Interviewer: A tryptophan on one of the target's strands marks this site, with acidic and basic loops nearby. The target is a bacterial DUF1579 domain-containing protein: MTTNRMSRLEVFIGTWNTTGEVLETEDAPATTLSATDTYRWLPGRHFMLHDVDARFGQSPTRSMEIVGYDRASRKYVARSYDDQGGTEMLEVALRGKNWTITGDVVRFKGKFSADNNQLTGLWELKGKKVGWQPWIKLRLERA

The starting design is a 65-residue minibinder: MTREEVVELARRLAERYEGAEELLRRVEEARSDEELLEAIRTAPPPSGFYFRTLVRPEVLEEFLR

Predicted starting complex, target first:
Amino acid sequence: MTTNRMSRLEVFIGTWNTTGEVLETEDAPATTLSATDTYRWLPGRHFMLHDVDARFGQSPTRSMEIVGYDRASRKYVARSYDDQGGTEMLEVALRGKNWTITGDVVRFKGKFSADNNQLTGLWELKGKKVGWQPWIKLRLERA
Amino acid sequence: MTREEVVELARRLAERYEGAEELLRRVEEARSDEELLEAIRTAPPPSGFYFRTLVRPEVLEEFLR
């Protein structure tokens, strides 16, 4: 009997071609983005490594994210490390086809296609005067 | 983009979204172009990341040279 909650995330494993858009706001026009998103197991399959190789317009961005299951809180946790020395810790969840990422001031809501070869979703930022505001729209296609 | 425009954009971001207060503080406190670029590059996510999509430090660096 397996107790490895991480095995539920097998759907991610592999390489994805990502397209998307940083949405227009009153402060800035829309900007395109593209990325290669690669997910692999670390040894032991207790952690999933997510390697981000992205461009926002012409600006490259590299980051890595490690996803694990925290038994004490009974939650999946993603820890990210960006190319500017920034870090973030976010809760993630997969419920059916629904993939969510949740932080204090940022969230992602997405859905896998029926064949698990596409993930489409929306990043949002928490507004001070209103609720969650659309930020980045993404589509991941399995390579 | 001028330094004043960068500061004003950070102010608008902090007024609109949660979690941009440290970004704003660092941008306002910068005393040189080098300090300003460092403040932008190292601002913590998610506000720092969003801000960098609006103000690209490699592009700003060209303007400030």

How do they meet?

Designer: Every structure and binding effect here is computed, not measured. The binder's Phe49 and Tyr50, on helix 4, rest against that tryptophan, Trp135. Its helix 1 faces the target's Glu26 and Asp27, and its next loop runs alongside the target's Lys126 and Lys128.

Interviewer: Is the variant with A14Q, P45S and P46I predicted to bind better?

Designer: No, predicted worse. Gln14 keeps the backbone hydrogen bond to the target's Lys128. At the start of helix 4, Ile46 gains a backbone hydrogen bond to the target's Glu88 but loses Val105, while Ser45 only grazes Glu88. Proline's compact ring may suit position 46 better.

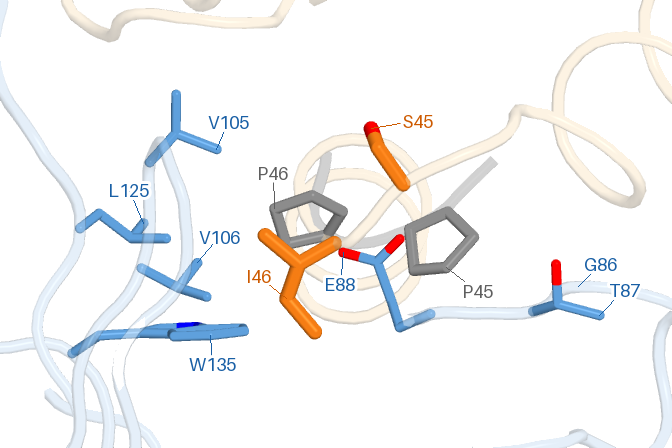
P46I and P45S near the target's Glu88, Val105 and Val106, with old side chains gray, new ones orange and target residues blue. The close-ups each come from a single predicted structure, whose polar contacts are dashed; the description keeps to bonds found in a majority of the models.

Interviewer: Are R16F, R56Q and E58A predicted to strengthen or weaken binding?

Designer: Predicted to weaken it greatly, leaving no reliable pose. Phenylalanine cannot replace Arg16's salt bridge to the target's Glu26, but the binder's Arg56 and Glu58, near the target's Ser59, change too, so the cause is unresolved.

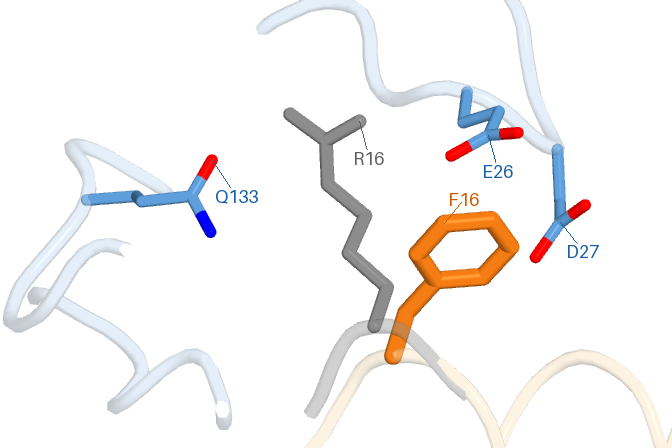
R16F near the target's Glu26 and Asp27.

Interviewer: What do E18P, R41P and F49K do to the complex?

Designer: They weaken it sharply in the prediction, and the binder cannot be placed with confidence. Proline lacks the amide hydrogen for backbone pairing, which Glu18 has with the target's Lys126, and can disrupt helix 3 at position 41. Lysine puts a charge where Phe49 met the target's Phe56 and Trp135. Any could be responsible.

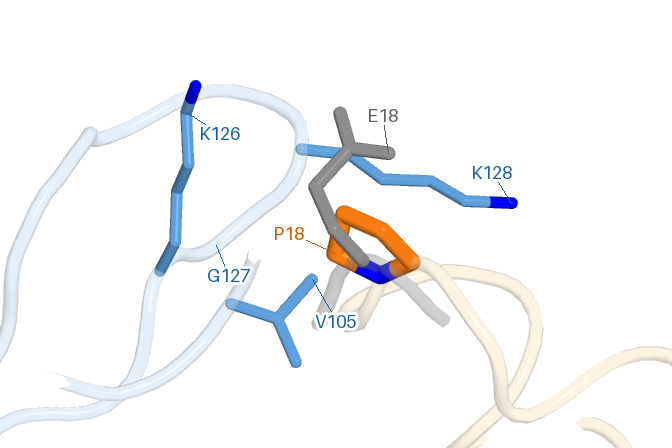
E18P beside the target's Val105, Lys126 and Lys128.

Interviewer: Rate P45G, T53I and L54I: helps, hurts or neutral?

Designer: Helps greatly, as modelled, and this becomes the parent sequence. On helix 4, Ile53 touches the target's Thr31 as well as Phe56, and Ile54 settles against Ala28, which leucine only brushed. The binder's Gly45 gives up Glu88, Arg52 loses its salt bridge to Asp82, and Arg56 loosens from Ser59. Better nonpolar packing plausibly outweighs those losses, though no substitution is isolated.

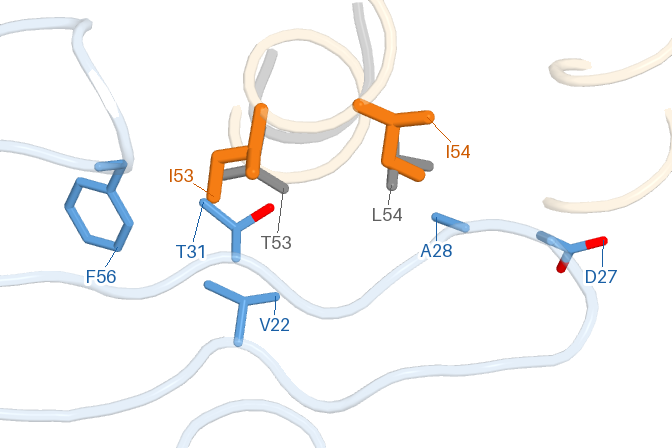
T53I and L54I facing the target's Ala28, Thr31 and Phe56.

Interviewer: Where do E18Q and Y50R land relative to the new parent sequence?

Designer: Far below it in predicted binding. Gln18 keeps the backbone pairing but loses the target's Val105, along with a negative charge beside its lysines. Arg50 still reaches Leu125 and Trp135, yet lacks tyrosine's contact with Val22 and hydrogen bond to Thr25. That largely nonpolar patch probably prefers a ring to a charge.

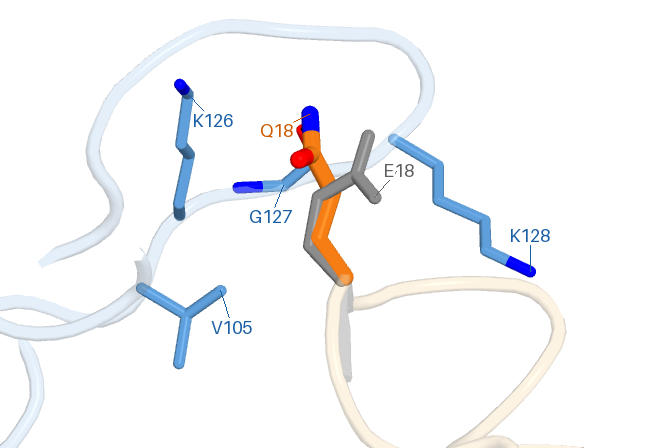
E18Q beside the target's Val105, Lys126, Gly127 and Lys128.

Interviewer: Does the variant with R12Q and R16W look like the better binder?

Designer: No, predicted far worse. Both helix 1 arginines formed salt bridges with the target's acidic loop. Gln12 hardly reaches Asp27, and Trp16 retains only the backbone bond to Lys128. Losing both charges could matter, as could tryptophan's bulk.

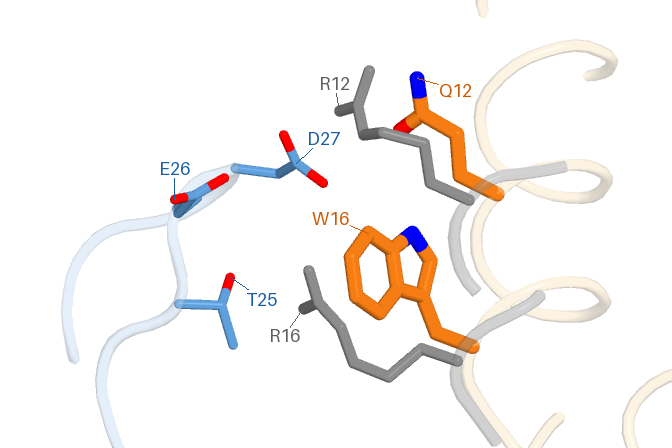
R12Q and R16W opposite the target's Glu26 and Asp27.

Interviewer: Should L9A, E18P and I54M strengthen or weaken binding?

Designer: They are predicted to weaken it severely. Ala9 no longer reaches the target's Asp27, while Met54 still meets Ala28. Pro18 loses the backbone bond to Lys126 and the contact with Val105, so a disturbed binder loop is a likely contributor.

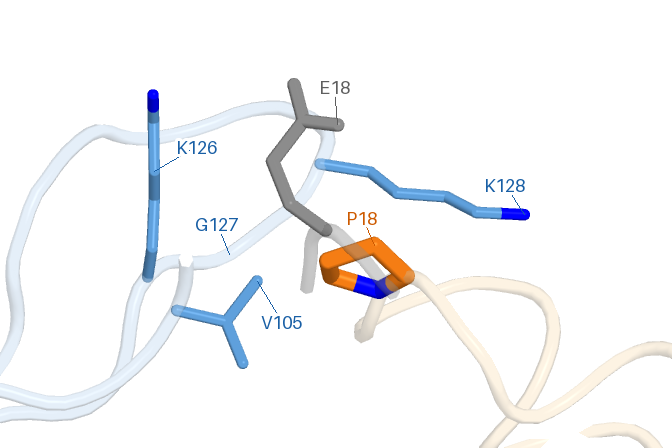
E18P near the target's Lys126, Gly127 and Lys128.

Interviewer: What do E21D and I53K do to the strength of the complex?

Designer: They lower its predicted strength substantially. Asp21, on helix 2, preserves the salt bridge to the target's Lys128. Lys53 stays on Phe56 and hydrogen-bonds to Ser59 and Thr61, but leaves Thr31. Those polar bonds may not repay putting a charge against an aromatic ring.

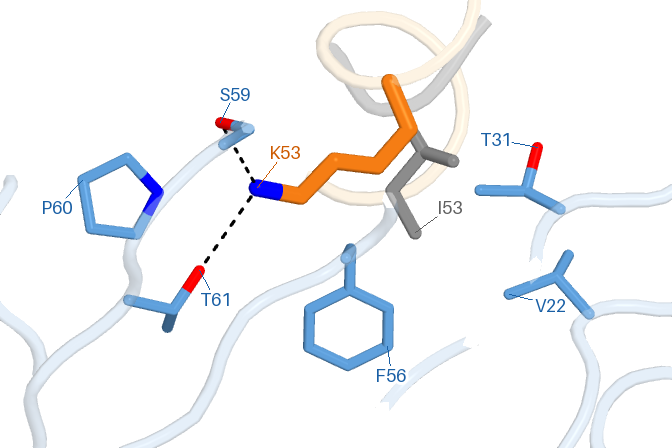
I53K among the target's Thr31, Phe56, Ser59 and Thr61.

Interviewer: How would you rate A14K, Y50F and I53V?

Designer: They hurt predicted binding badly. Lys14 brings a positive charge close to the target's Lys128. Phe50 keeps Leu125 and Trp135 but loses Val22 and, having no hydroxyl, the bond to Thr25. The shorter Val53 makes no lasting contact. Each is a plausible cost.

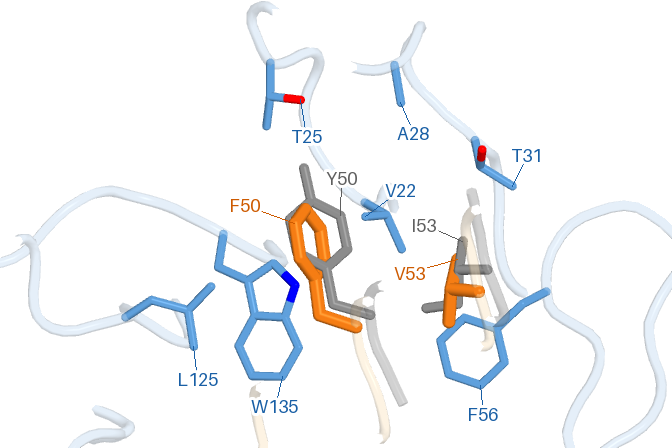
Y50F and I53V near the target's Val22, Thr25, Phe56 and Trp135.

Interviewer: Where does the variant with L13M, G48P and I53T land?

Designer: Far below the parent sequence, by prediction. Met13 loses leucine's contact with the target's Asp27, and Thr53 keeps Phe56 but not Thr31. Pro48 has no steady contact and might strain helix 4, so this is no clean test of restoring threonine.

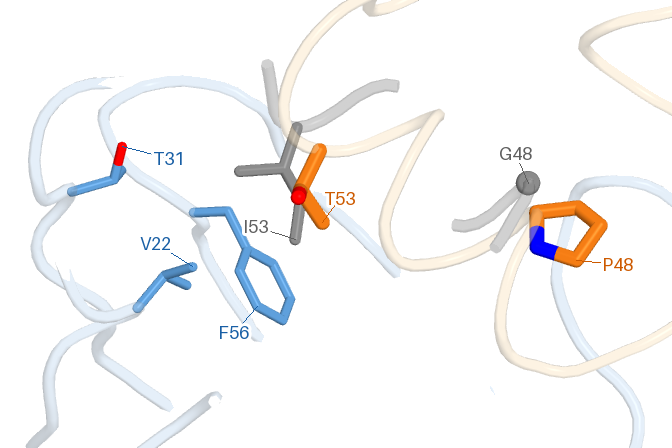
I53T and G48P with the target's Val22, Thr31 and Phe56.

Interviewer: Is the variant with A14L, E18D and R52N expected to bind better?

Designer: No, predicted much worse, with no trustworthy pose to inspect. Arg52 was only skimming the target's Gln84. Leucine adds bulk near its Lys128, and aspartate keeps Glu18's charge with less reach, so charge alone may not hold this loop.

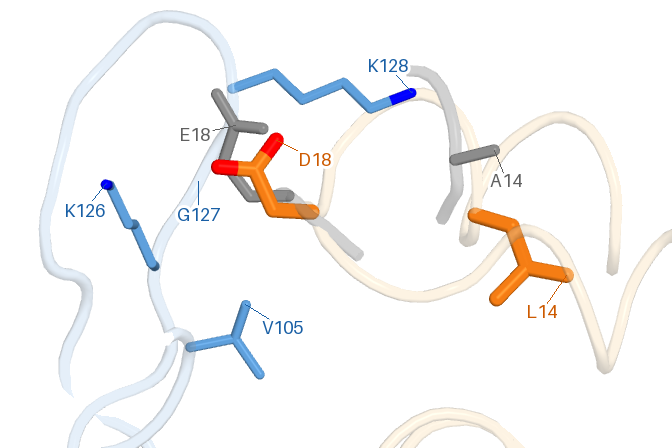
E18D and A14L near the target's Lys126 and Lys128.

Interviewer: Do E18K and R41F strengthen or weaken binding?

Designer: They are predicted to weaken it. Phe41, like the arginine, scarcely meets the target's Gln84. Lys18 keeps the backbone pairing but loses Val105 and sits between the target's lysines, where positive charge is probably unwelcome. Glutamate seems the better fit.

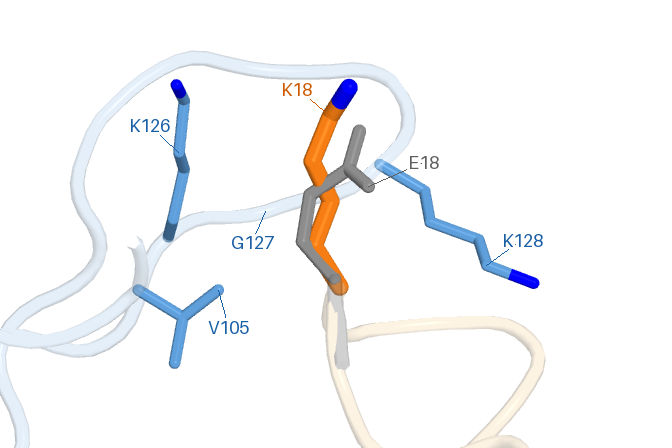
E18K beside the target's Val105, Lys126 and Lys128.

Interviewer: What do R12H, L13R and G19L do to the complex?

Designer: They weaken the modelled complex drastically, and no dependable pose emerges. Arg12 had a salt bridge to the target's Asp27, and Leu13 lay against that same residue. Replacing the loop's Gly19, near the target's Val105, may also restrict the backbone.

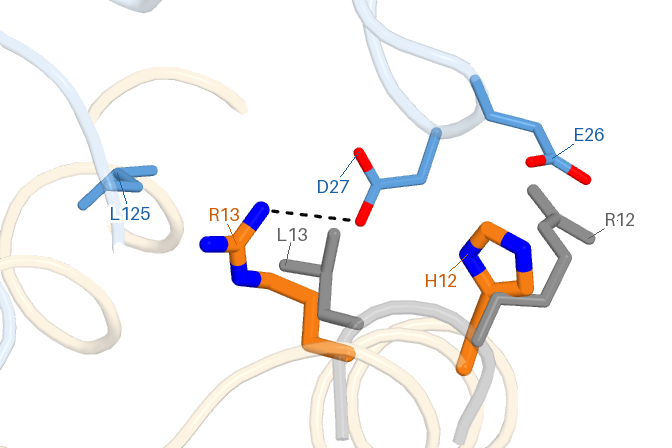
R12H and L13R near the target's Glu26 and Asp27.

Interviewer: R16Y with P46M: helps, hurts or neutral?

Designer: Hurts, by a wide predicted margin. Tyr16 keeps the backbone bond to the target's Lys128 but no salt bridges. Met46 retains Val106 and Trp135 but loses Val105, and the binder's Tyr50 loses its bond to Thr25. The damage could come from either substitution.

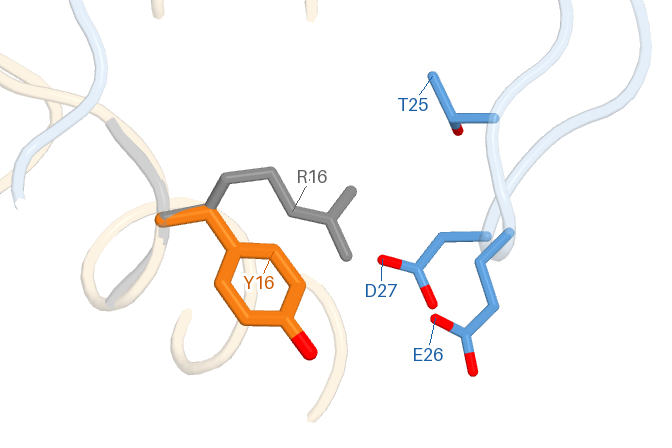
R16Y opposite the target's Thr25, Glu26 and Asp27.

Interviewer: Where do R16D and R56E land relative to the parent sequence?

Designer: On par in the prediction, and the parent sequence stays. Asp16 keeps the backbone bond to Lys128 but trades its salt bridges for like charge near the target's Glu26 and Asp27. Glu56 touches the target only lightly. The contacts don't explain this tolerance, but it suggests Arg16's charge is dispensable. The aromatic variants may have suffered from bulk or their accompanying substitutions.

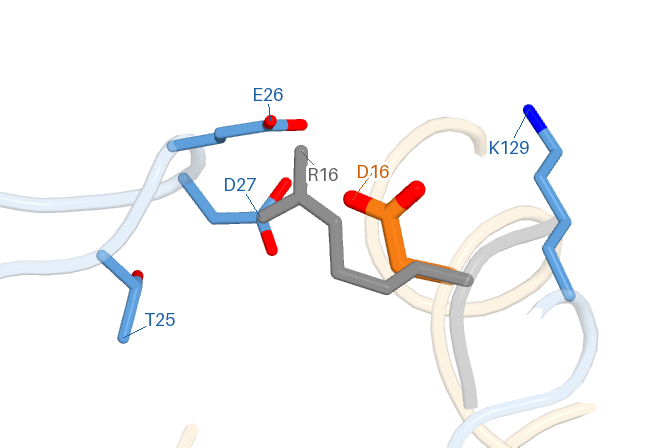
R16D near the target's Glu26, Asp27 and Lys129.

Interviewer: Is the variant with L9R, Y50N and E58K predicted to be better?

Designer: No, predicted far worse. Arg9 hydrogen-bonds to the backbone of the target's Asp27, while Lys58 loses the bond to Ser59. Asn50 hydrogen-bonds to Trp135 but leaves Val22, Thr25 and Leu125. It is probably too small to span the patch tyrosine covers.

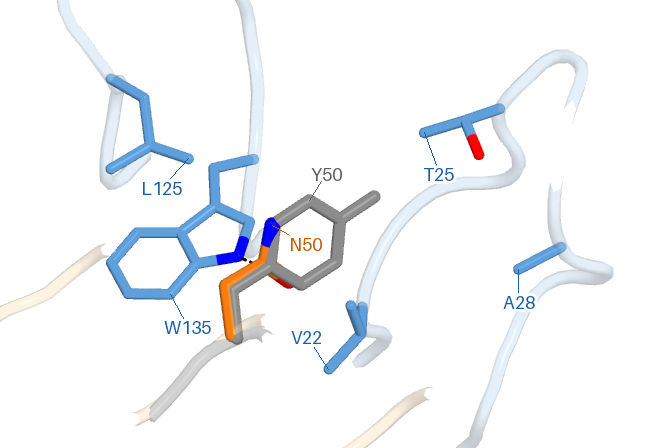
Y50N among the target's Val22, Thr25, Leu125 and Trp135.

Interviewer: Are L23M and S47V predicted to strengthen or weaken binding?

Designer: Predicted to strengthen it, and both are kept. Met23, on helix 2, has no steady target contact, and Val47, on helix 4, just brushes the target's Leu125. The binder's Pro46 gains Leu125 and Phe49 gains Thr61, while Tyr50 loses Leu125 and Ile53 loses Thr31. Helix 4 may be seated a little differently, though the contacts don't fully explain the gain.

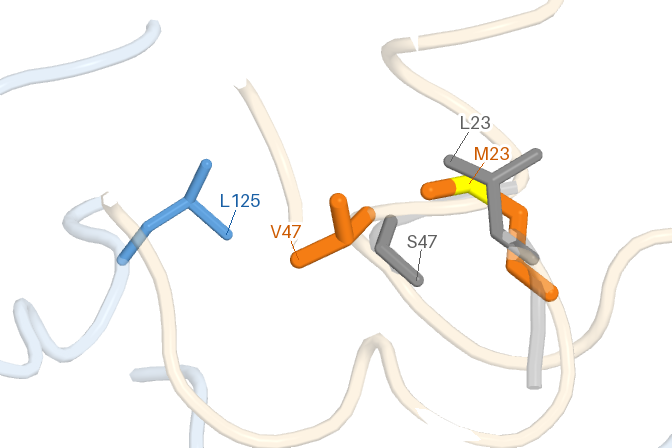
S47V and L23M, shown with the target's Leu125.

Interviewer: Which design is best overall?

Designer: That one, carrying L23M, P45G, S47V, T53I and L54I. It has a confidently modelled interface and is predicted to bind far better than the start: MTREEVVELARRLAERYEGAEEMLRRVEEARSDEELLEAIRTAPGPVGFYFRIIVRPEVLEEFLR

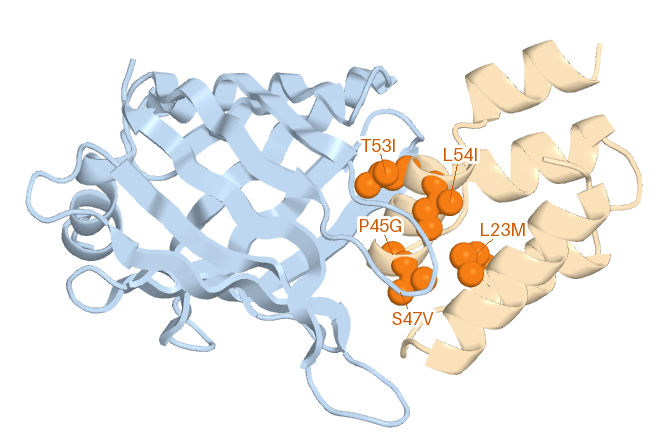
The final complex, with the target pale blue, the binder pale orange and side chains that differ from the start as orange spheres.

Interviewer: What does this target want from a binder?

Designer: The predictions favor a largely nonpolar face on helix 4: Pro46 against the target's Val105, Val106 and Leu125, Phe49 and Tyr50 against Trp135, and isoleucines at 53 and 54 against Phe56 and Ala28. Tyrosine also supplies the hydroxyl for Thr25.

Along the target's lysine loop, they favor backbone hydrogen bonds from binder positions 14, 16 and 18, a small residue at 14, glutamate at 18 and an acid at 21. Arg12 and Leu13 hold the target's Asp27, while position 16 can apparently tolerate either charge.

They disfavor aromatics at 16, proline or lysine at 18, and charged or smaller side chains at 49, 50 and 53. Since the substitutions always come in groups, each of these preferences remains an inference.